# Substitutions in a minibinder directed at a bacterial Activator of Hsp90 ATPase 1 family protein

The target is a bacterial Activator of Hsp90 ATPase 1 family protein.

Target sequence: MTRETTSFVYVTYIRSTPQKVFEAIIKPEIAKRYWGHENVSEWTPGSKWEHIRANDERTVELVGKVVEISPPTRLVITWANASQADDPSKTSRVTFAIEEYDTMVRLTVSHDELEAGSGMAKGVSQGWPAVLSSLKSFLETGSGIDIFAKPKSA

Starting binder: SREERRERFMERLDARIERLIEQARRGLSLEEIIANFDVEELLREAEEADVEVEDVVDYILEWAQGGPYYELFERVAGEILAAQ

Predicted complex (target, then binder):
């Protein structure tokens, strides 16, 4: 198969620990606070994962499988819009690599097998910097960035 | 050529999507943004470029992963599907 693919890589440094960064990615209660979505899975190799919007309807945005998981340093998942889950040409792969770097964590997010020229390739190149900035802000200050915030009910 | 027409259509589609995002960033409401969105012109351009409406909808919904604009892009996709 000869479809054209592209990749996106983002590196950021966070004043945190590998365990806290890893948990912020996989624990739905934490992920929703900086990403506005829950990452839901059994978190075992081969299990399904879902990216669920933290709204009343709990809209499933993304689906995939856990390819590799080695807490707290590595997570590899497949990634597709929920409506395209059955189309292999619309499925890509994300690697979270988490390593200690002096007194911080260096987090590398690699998004591979993106269909070249696709809306997904365009979208994630804007989305990863935003959500990873929100993650960093959350872990360092207690709050993500405002564009992911939900209005408070009170 | 057909390929050139498709590329020009995609460039215009990218620009339309960026304008949607810019309006949201400027604080326009969802209703204001949708009121500014000329779905009929987009559909005519897609037909002239031989681009399927389903592919346009897929492209837009995929781009929604670019930020917290998923409700906006869902609404835009809905307007496109309703107008075809």
């Amino acid at each position: 198969m000869t479809r054209e693919t592209t990749s996106f890589v983002y590196v950021t440094y966070i004043r945190s620990t590998p365990q806290k960064v890893f948990e912020a990615i996989i624990k739905p209660e934490i992920a929703k606070r900086y990403w506005g979505h829950e990452n839901v899975s059994e978190w075992t190799p081969g299990s399904k994962w879902e990216h669920i919007r933290a709204n009343d309807e709990r809209t499933v945005e993304l689906v995939g499988k856990v390819v590799e998981i080695s807490p707290p340093t590595r997570l590899v998942i497949t990634w597709a819009n929920a409506s395209q889950a059955d189309d292999p040409s619309k499925t890509s792969r994300v690697t979270f690599a988490i390593e200690e770097y002096d007194t911080m964590v260096r987090l590398t997010v690699s998004h591979d097998e993106l269909e070249a020229g696709s809306g997904m390739a365009k979208g994630v190149s804007q989305g990863w910097p935003a959500v990873l900035s929100s993650l960093k802000s959350f872990l360092e200050t207690g709050s993500g960035i405002d564009i992911f915030a939900k209005p408070k009910s009170a | 050529s057909r390929e050139e027409r498709r590329e020009r259509f995609m460039e215009r589609l990218d620009a339309r999507i960026e304008r949607l995002i810019e309006q949201a960033r400027r604080g326009l409401s969802l209703e204001e943004i949708i009121a500014n969105f000329d779905v009929e012109e987009l559909l005519r351009e897609a037909e002239e470029a031989d681009v399927e409406v389903e592919d346009v909808v897929d492209y837009i919904l995929e781009w929604a992963q670019g930020g917290p604009y998923y409700e906006l892009f869902e609404r835009v996709a809905g307007e496109i599907l309703a107008a075809q």

All structures and outcomes described here are computational predictions of the interface, not measurements.

## Round 1: D14I/D58L

D14I/D58L replaces two binder aspartates: D14, in helix 1, forms a salt bridge with the target's K122, and D58, in helix 4, grazes its Q84. The variant's affinity probably sinks far below that of the starting design, which remains the incumbent. I14 and L58 rest against the same partners, but nonpolar contact may be a poor substitute for a charge pair.

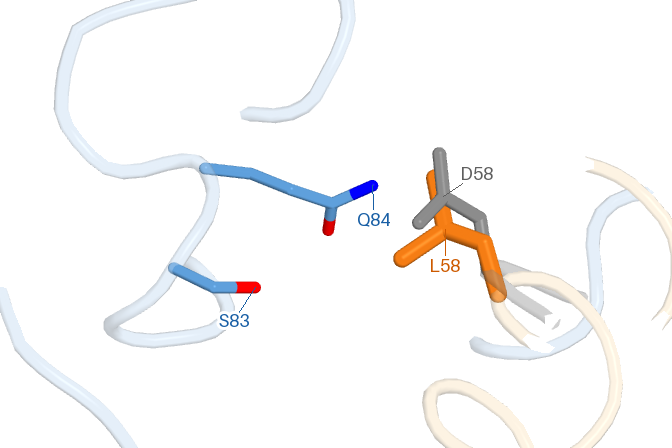
D58L beside the target's S83 and Q84, with the old side chain gray, the new one orange and target residues blue. These views use one predicted model apiece and draw its polar contacts as dashes; the description keeps to bonds found in a majority of the models.

## Round 2: D14F/Q65L/Y70R

Besides D14, this round alters Q65 in helix 4, which touches the target's L62 and M120, and Y70 in helix 5, which lies against its H37, R53 and E61. The prediction flags a large affinity loss. No reliable binding geometry emerges, so the cause cannot be traced.

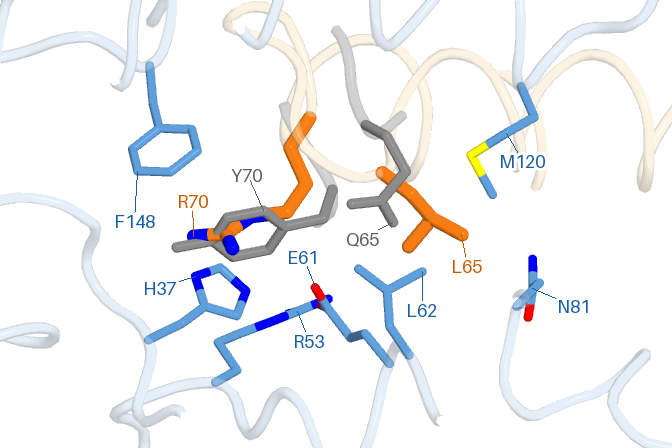
Q65L/Y70R with target residues including H37, R53, E61, L62 and M120.

## Round 3: Y59F/E62Q/E74W

In helix 4, Y59 covers the target's S118 and G119, while E62 pairs with its K90 and hydrogen-bonds to Q84 and the G119 and M120 backbone. E74, in helix 5, pairs with target R53. Under Y59F/E62Q/E74W, predicted binding is much worse. The binder cannot be placed with confidence, perhaps because two salt bridges disappear together.

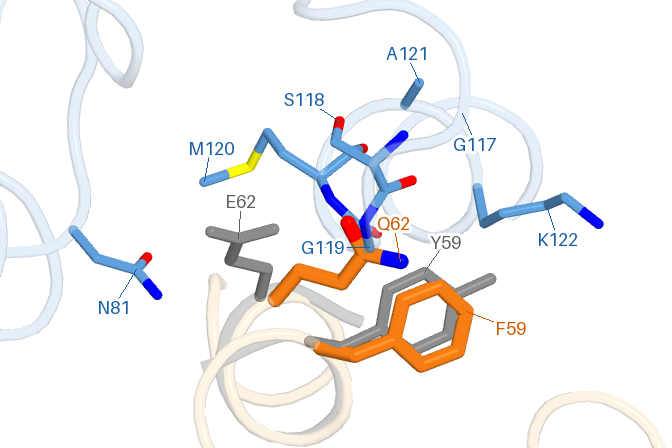
E62Q/Y59F, laid onto the earlier design's pose, near target residues G117 to K122 and N81.

## Round 4: E18Q/E74Y

E18, in helix 1, only brushes the target's Q126, and E74 pairs with its R53 despite the nearby negative charge of E61. The E18Q/E74Y variant's affinity probably falls well below the incumbent's. Q18 remains peripheral, Y74 trades the salt bridge for contact with target E61, and binder W63 loses a hydrogen bond to target Q126. Either loss could contribute.

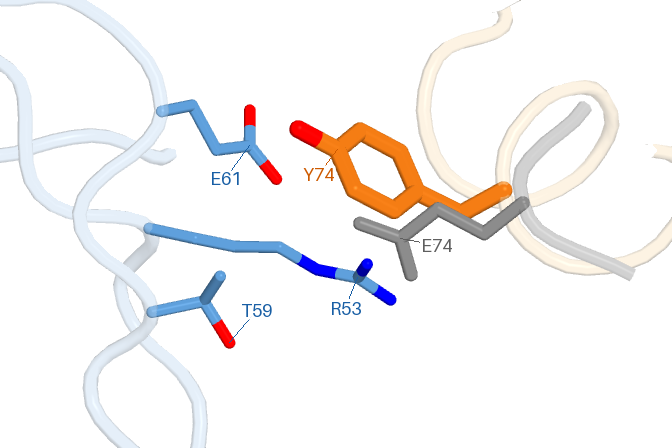
E74Y beside the target's R53, T59 and E61.

## Round 5: D58N/E62N

D58N/E62N neutralizes both the marginal D58 and the well-connected E62, which face the target's Q84. A large affinity loss is forecast, and the complex is too uncertain to interpret. Asparagine, shorter and uncharged, plausibly cannot sustain the network of E62.

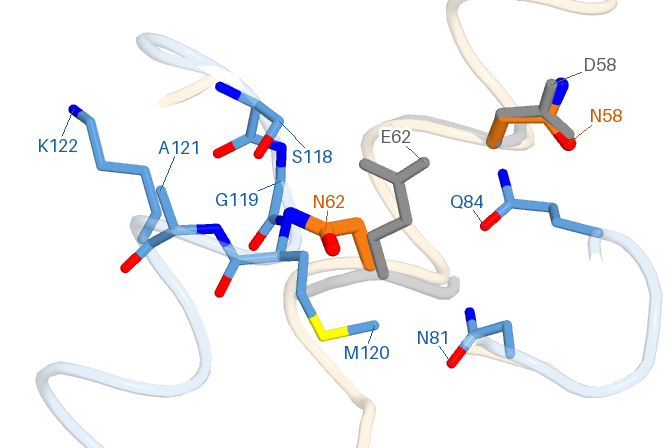
E62N/D58N, laid onto the earlier design's pose, near the target's N81, Q84, G119 and M120.

## Round 6: Y59G/L61A/Y70Q

This round replaces both interface tyrosines and shortens L61 in helix 4, whose backbone hydrogen-bonds to the target's N81. With Y59G/L61A/Y70Q, modelled binding is far weaker. No dependable pose results, possibly because two aromatic surfaces vanish and glycine loosens the helix.

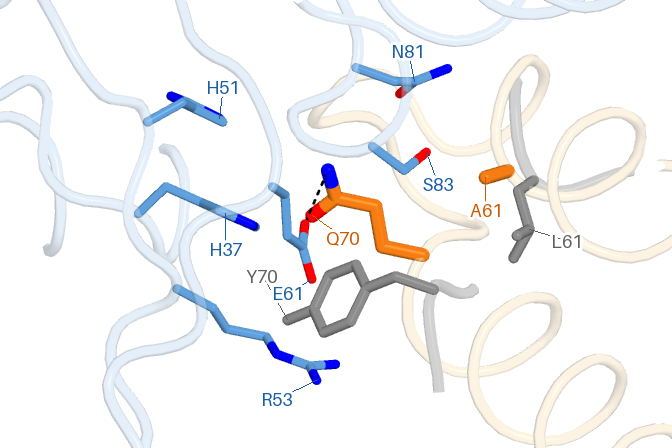
Y70Q/L61A with target residues including H37, R53, E61 and N81.

## Round 7: D58E/Y69Q

D58E/Y69Q lengthens the acid that skims the target's Q84 and replaces a loop tyrosine with no stable target contact. Affinity probably rises above the incumbent's, and both substitutions are carried forward.

E58 reaches the target's K90 to form a salt bridge, while Q69 touches its F148 and hydrogen-bonds to the A149 backbone. Binder A24 also meets target P151, and L28 and L30 form backbone hydrogen bonds with target K152. Engagement of this C-terminal tail may explain the gain, although neither substitution is tested alone.

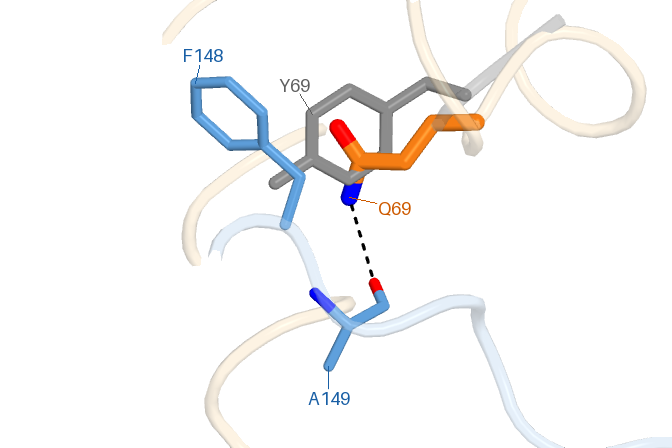
Y69Q beside the target's F148 and A149.

## Round 8: R25F/E32D/G67S

R25, in helix 1, hydrogen-bonds to the backbone of the target's I147; E32, in helix 2, has no lasting contact; and G67, ending helix 4, skirts target H37. The model flags R25F/E32D/G67S for a steep affinity loss. F25 settles against target A149, D32 stays uninvolved, and S67 grazes target G123, Q126 and G127. Contacts with target P151, M120 and E61 lapse, hinting that serine fits poorly where glycine sat.

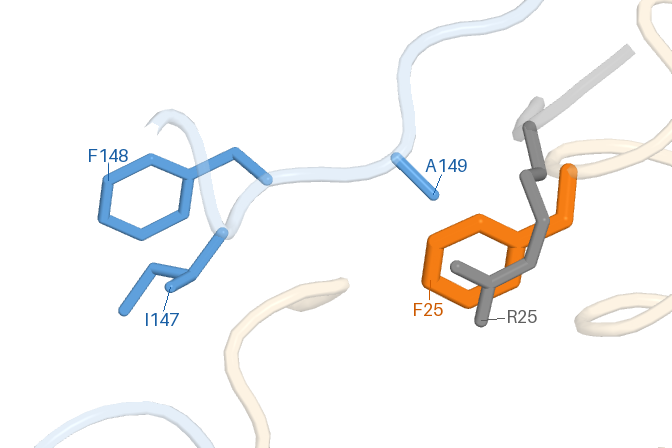
R25F beside the target's I147, F148 and A149.

## Round 9: Y59S/A64H/Q65M

All three positions lie in helix 4: Y59 covers the target's S118 and G119, A64 brushes its E61, and Q65 contacts its E61, L62, N81 and M120. Under Y59S/A64H/Q65M, computed binding is much worse. M65 reaches target W79, V124, G127 and W128, but H64 adds little, S59 scarcely meets G119, and tail contacts are lost. The new hydrophobic contacts apparently cannot compensate.

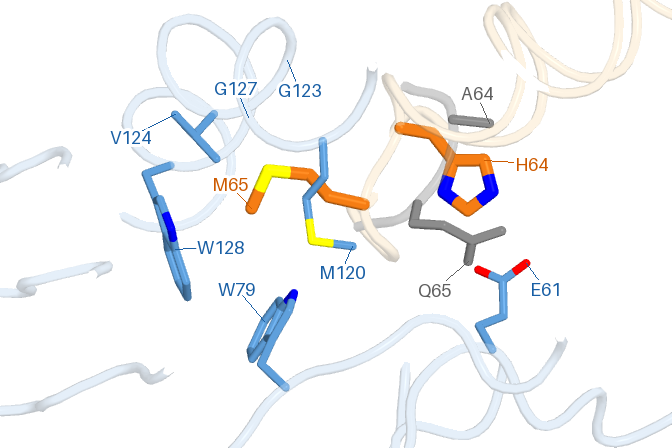
Q65M/A64H with target residues including E61, W79, V124 and W128.

## Round 10: E18L/Q65V/P68Y

In the incumbent, E18 hydrogen-bonds to the target's Q126, Q65 lies against its L62, M120 and neighbors, and the loop residue P68 touches its F148. The E18L/Q65V/P68Y variant's affinity is expected to exceed the incumbent's, and it takes over.

Y68 hydrogen-bonds to the target's W35 and H51 and nestles among these, H37, V131 and F148. V65 keeps the nonpolar contacts with target L62 and M120, while L18 hardly reaches Q126. A ring bearing a hydroxyl suits this aromatic, partly polar pocket, making Y68 the likeliest, though unproven, contributor.

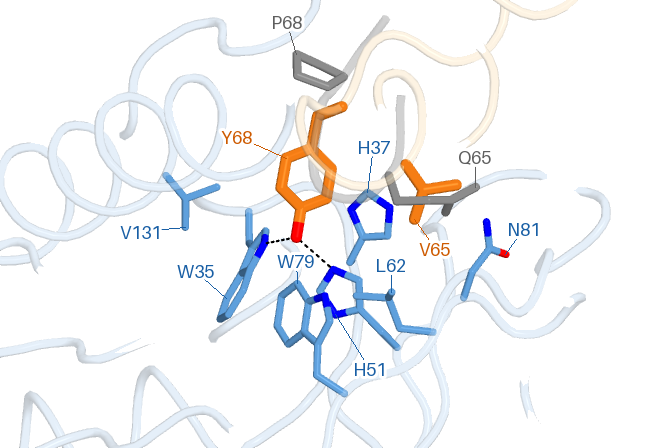
P68Y/Q65V with target residues including W35, H37, H51, L62 and V131.

## Round 11: R25F/E74R

R25 and E74 now make only glancing contact, with the target's A149 and R53 respectively. The forecast for R25F/E74R is essentially no change in affinity, and the incumbent stays. F25 lies on target F148 and A149, while R74 pairs with target E61 but approaches the like-charged R53, effects that may cancel. R25F alone therefore seems unlikely to explain round 8.

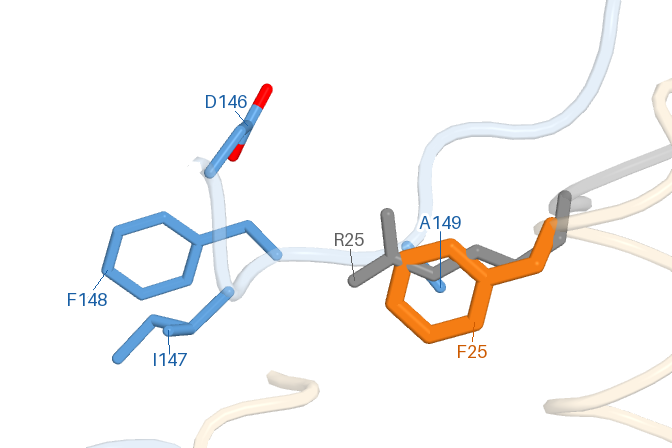
R25F beside target residues D146 to A149.

## Round 12: Y59H/Y68G/E74R

E74R returns with replacements for Y59, over the target's S118 and G119, and Y68, in its W35 pocket. Under Y59H/Y68G/E74R, predicted binding is worse. H59 preserves the tyrosine's contacts and adds a hydrogen bond to the target's G119 backbone, and R74 behaves as before. G68 keeps only a trace of contact with target F148, so the emptied pocket is the probable cause.

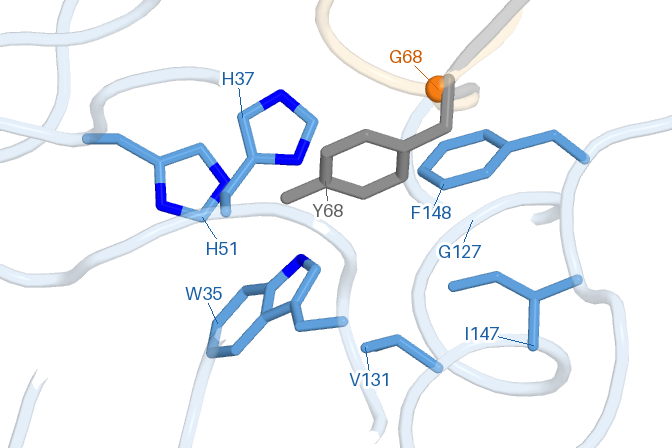
Y68G with target residues including W35, H37, H51, V131 and F148.

## Round 13: L28M/Y59A

L28M/Y59A changes a loop residue whose backbone bonds to the target's K152 and removes the ring over its S118 and G119. Affinity probably drops far below the incumbent's. M28 keeps the backbone bond, but A59 hardly reaches G119, and binder E62 loses its packing against target M120. The exposed target glycine seems to need a broad side chain over it.

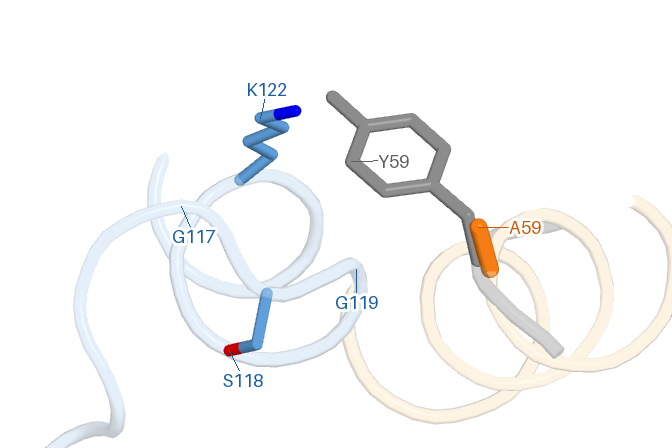
Y59A near the target's G117, S118, G119 and K122.

## Round 14: R25S/L28M/E58K

R25 skims the target's A149, L28 bonds to its K152 backbone, and E58 pairs with its K90. The model indicates that R25S/L28M/E58K leaves affinity about level, and it is not adopted. S25 and M28 make no persistent contact, and K58 brings a like charge near K90, while binder L18 and E62 gain contacts. The E58 salt bridge thus appears dispensable, and tolerance of L28M points toward Y59A in round 13.

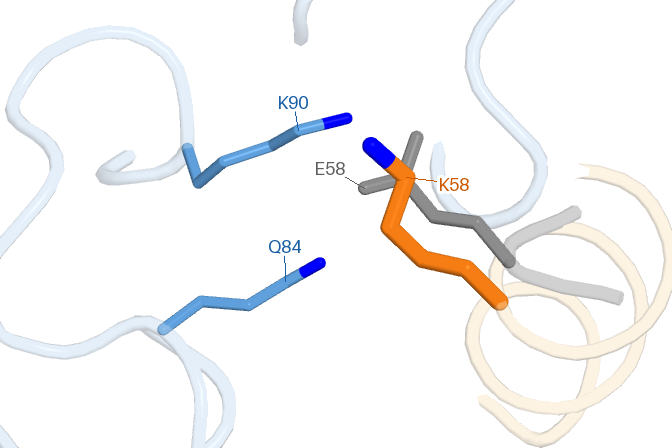
E58K beside the target's Q84 and K90.

## Round 15: A64G/V65L/Y70G

A64 has no regular partner, V65 contacts the target's L62 and M120, and Y70 hydrogen-bonds to its H37 while lying against R53, E61 and F148. With A64G/V65L/Y70G, modelled binding is far worse. L65 shifts toward the polar target residues E61 and N81, and G70 abandons nearly all the tyrosine's contacts. Two new glycines may also destabilize their helices.

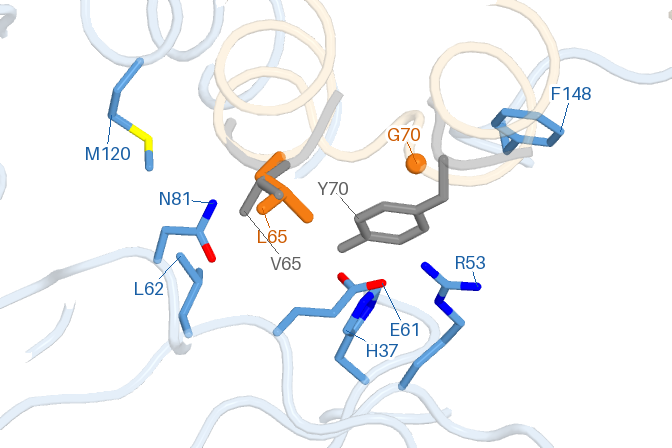
V65L/Y70G with target residues including H37, R53, E61, L62 and M120.

## Round 16: D14Y/E58L

D14Y/E58L removes the acids paired with the target's K122 and K90. The variant's affinity probably slips below the incumbent's. Y14 leans on K122, and L58 only grazes target Q84 and K90. Since round 14 tolerates losing the K90 bridge, the K122 bridge may matter more, though leucine could itself be unsuitable at 58.

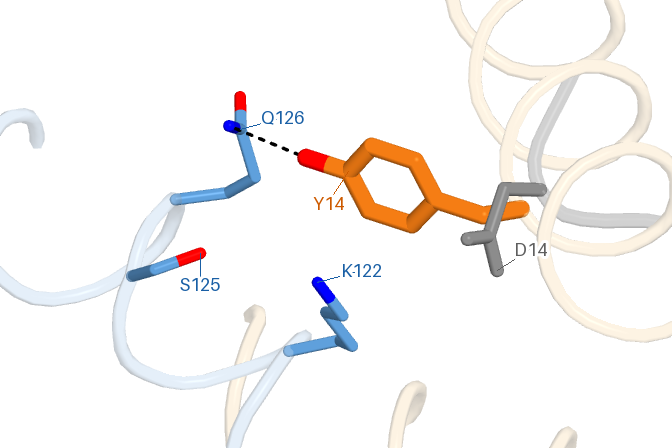
D14Y beside the target's K122, S125 and Q126.

## Round 17: Y68R/Q69M

In the loop, Y68 hydrogen-bonds to the target's W35 and H51, and Q69 to its A149 backbone. The prediction flags Y68R/Q69M for a large affinity loss. R68 still reaches target W35, V131 and F148 but leaves both histidines, and M69 loses the bond to A149. Length without the original shape and polar groups appears insufficient.

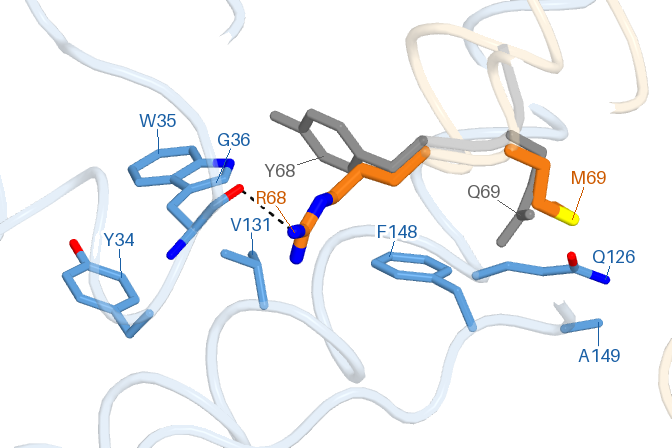
Y68R/Q69M with target residues including W35, V131, F148 and A149.

## Round 18: A24Y/Y59E

A24, in helix 1, sits against the target's A149 and P151, and Y59 covers its S118 and G119. Under A24Y/Y59E, computed binding is much worse. The binder shifts: Y24 meets target K150, E59 hydrogen-bonds to the G119 backbone, and contacts with target K152 and G123 lapse. A bulky residue at 24 may displace the tail, compounding the loss of the ring at 59.

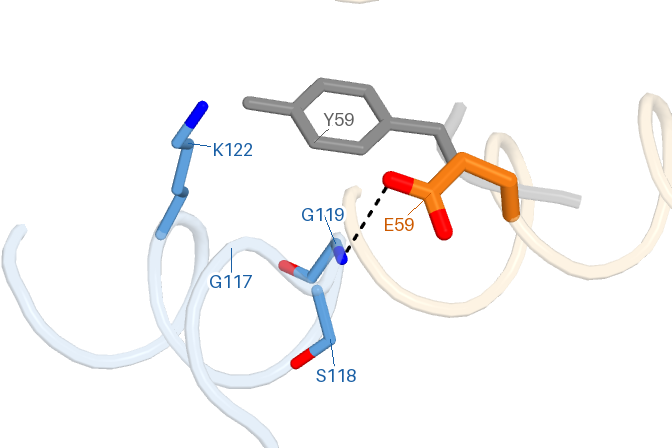
Y59E near the target's G117, S118, G119 and K122.

## Round 19: E62W/W63S/Y68I

E62 links the target's Q84, K90 and G119; W63, in helix 4, lies along its G119, K122, G123 and Q126; and Y68 fills its W35 pocket. The E62W/W63S/Y68I variant's affinity probably falls far beneath the incumbent's. No credible placement is found, plausibly because three extensive contacts are disrupted at once.

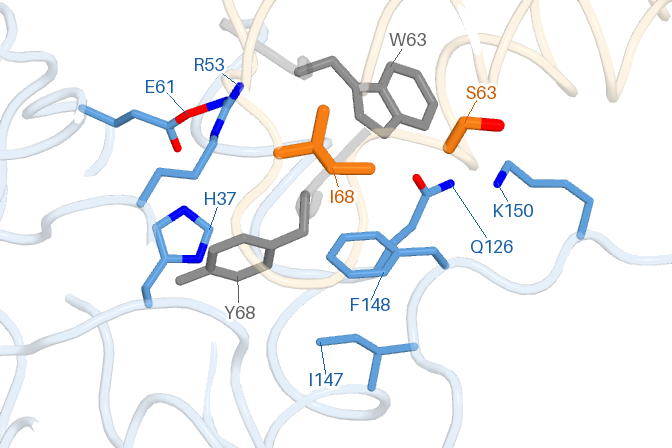
Y68I/W63S with target residues including H37, R53, Q126 and F148.

## The final design and what the target favors

The best design is that of round 10, which carries E18L/D58E/Q65V/P68Y/Y69Q. It has a confidently modelled interface and is predicted to bind better than the start.

Final binder: SREERRERFMERLDARILRLIEQARRGLSLEEIIANFDVEELLREAEEADVEVEDVVEYILEWAVGGYQYELFERVAGEILAAQ

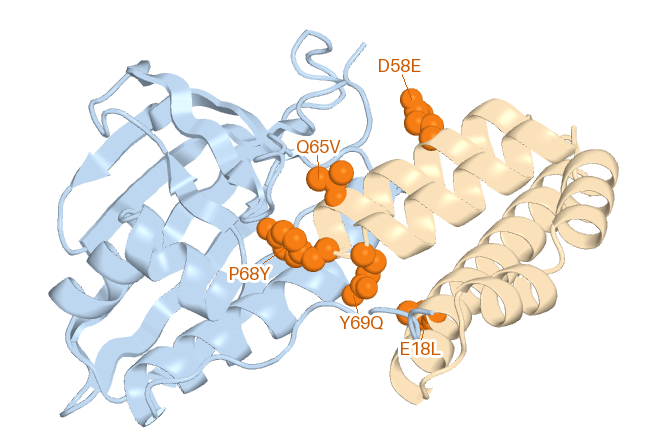
The final complex, with the target pale blue, the binder pale orange and side chains that differ from the start as orange spheres.

Substitutions always came in groups, so preferences at single positions are inferences. The predictions favor an aromatic core on the binder: Y59 over the target's S118 and G119, W63 along its G119 to Q126 helix, Y68 in its W35, H37 and H51 pocket, and Y70 against its H37, R53 and E61. They also favor acids at binder positions 14 and 62, facing target K122 and K90, and a compact valine at 65 against target L62 and M120. The target's tail appears best held by a hydrogen-bonding glutamine at 69 and a small residue at 24.

Binder positions 25, 28, 58 and 74 tolerate some change, including charge reversal at the last two. The predictions discourage stripping the aromatic rings, replacing D14 with a hydrophobic residue, altering E62, or adding bulk at 24 or 67.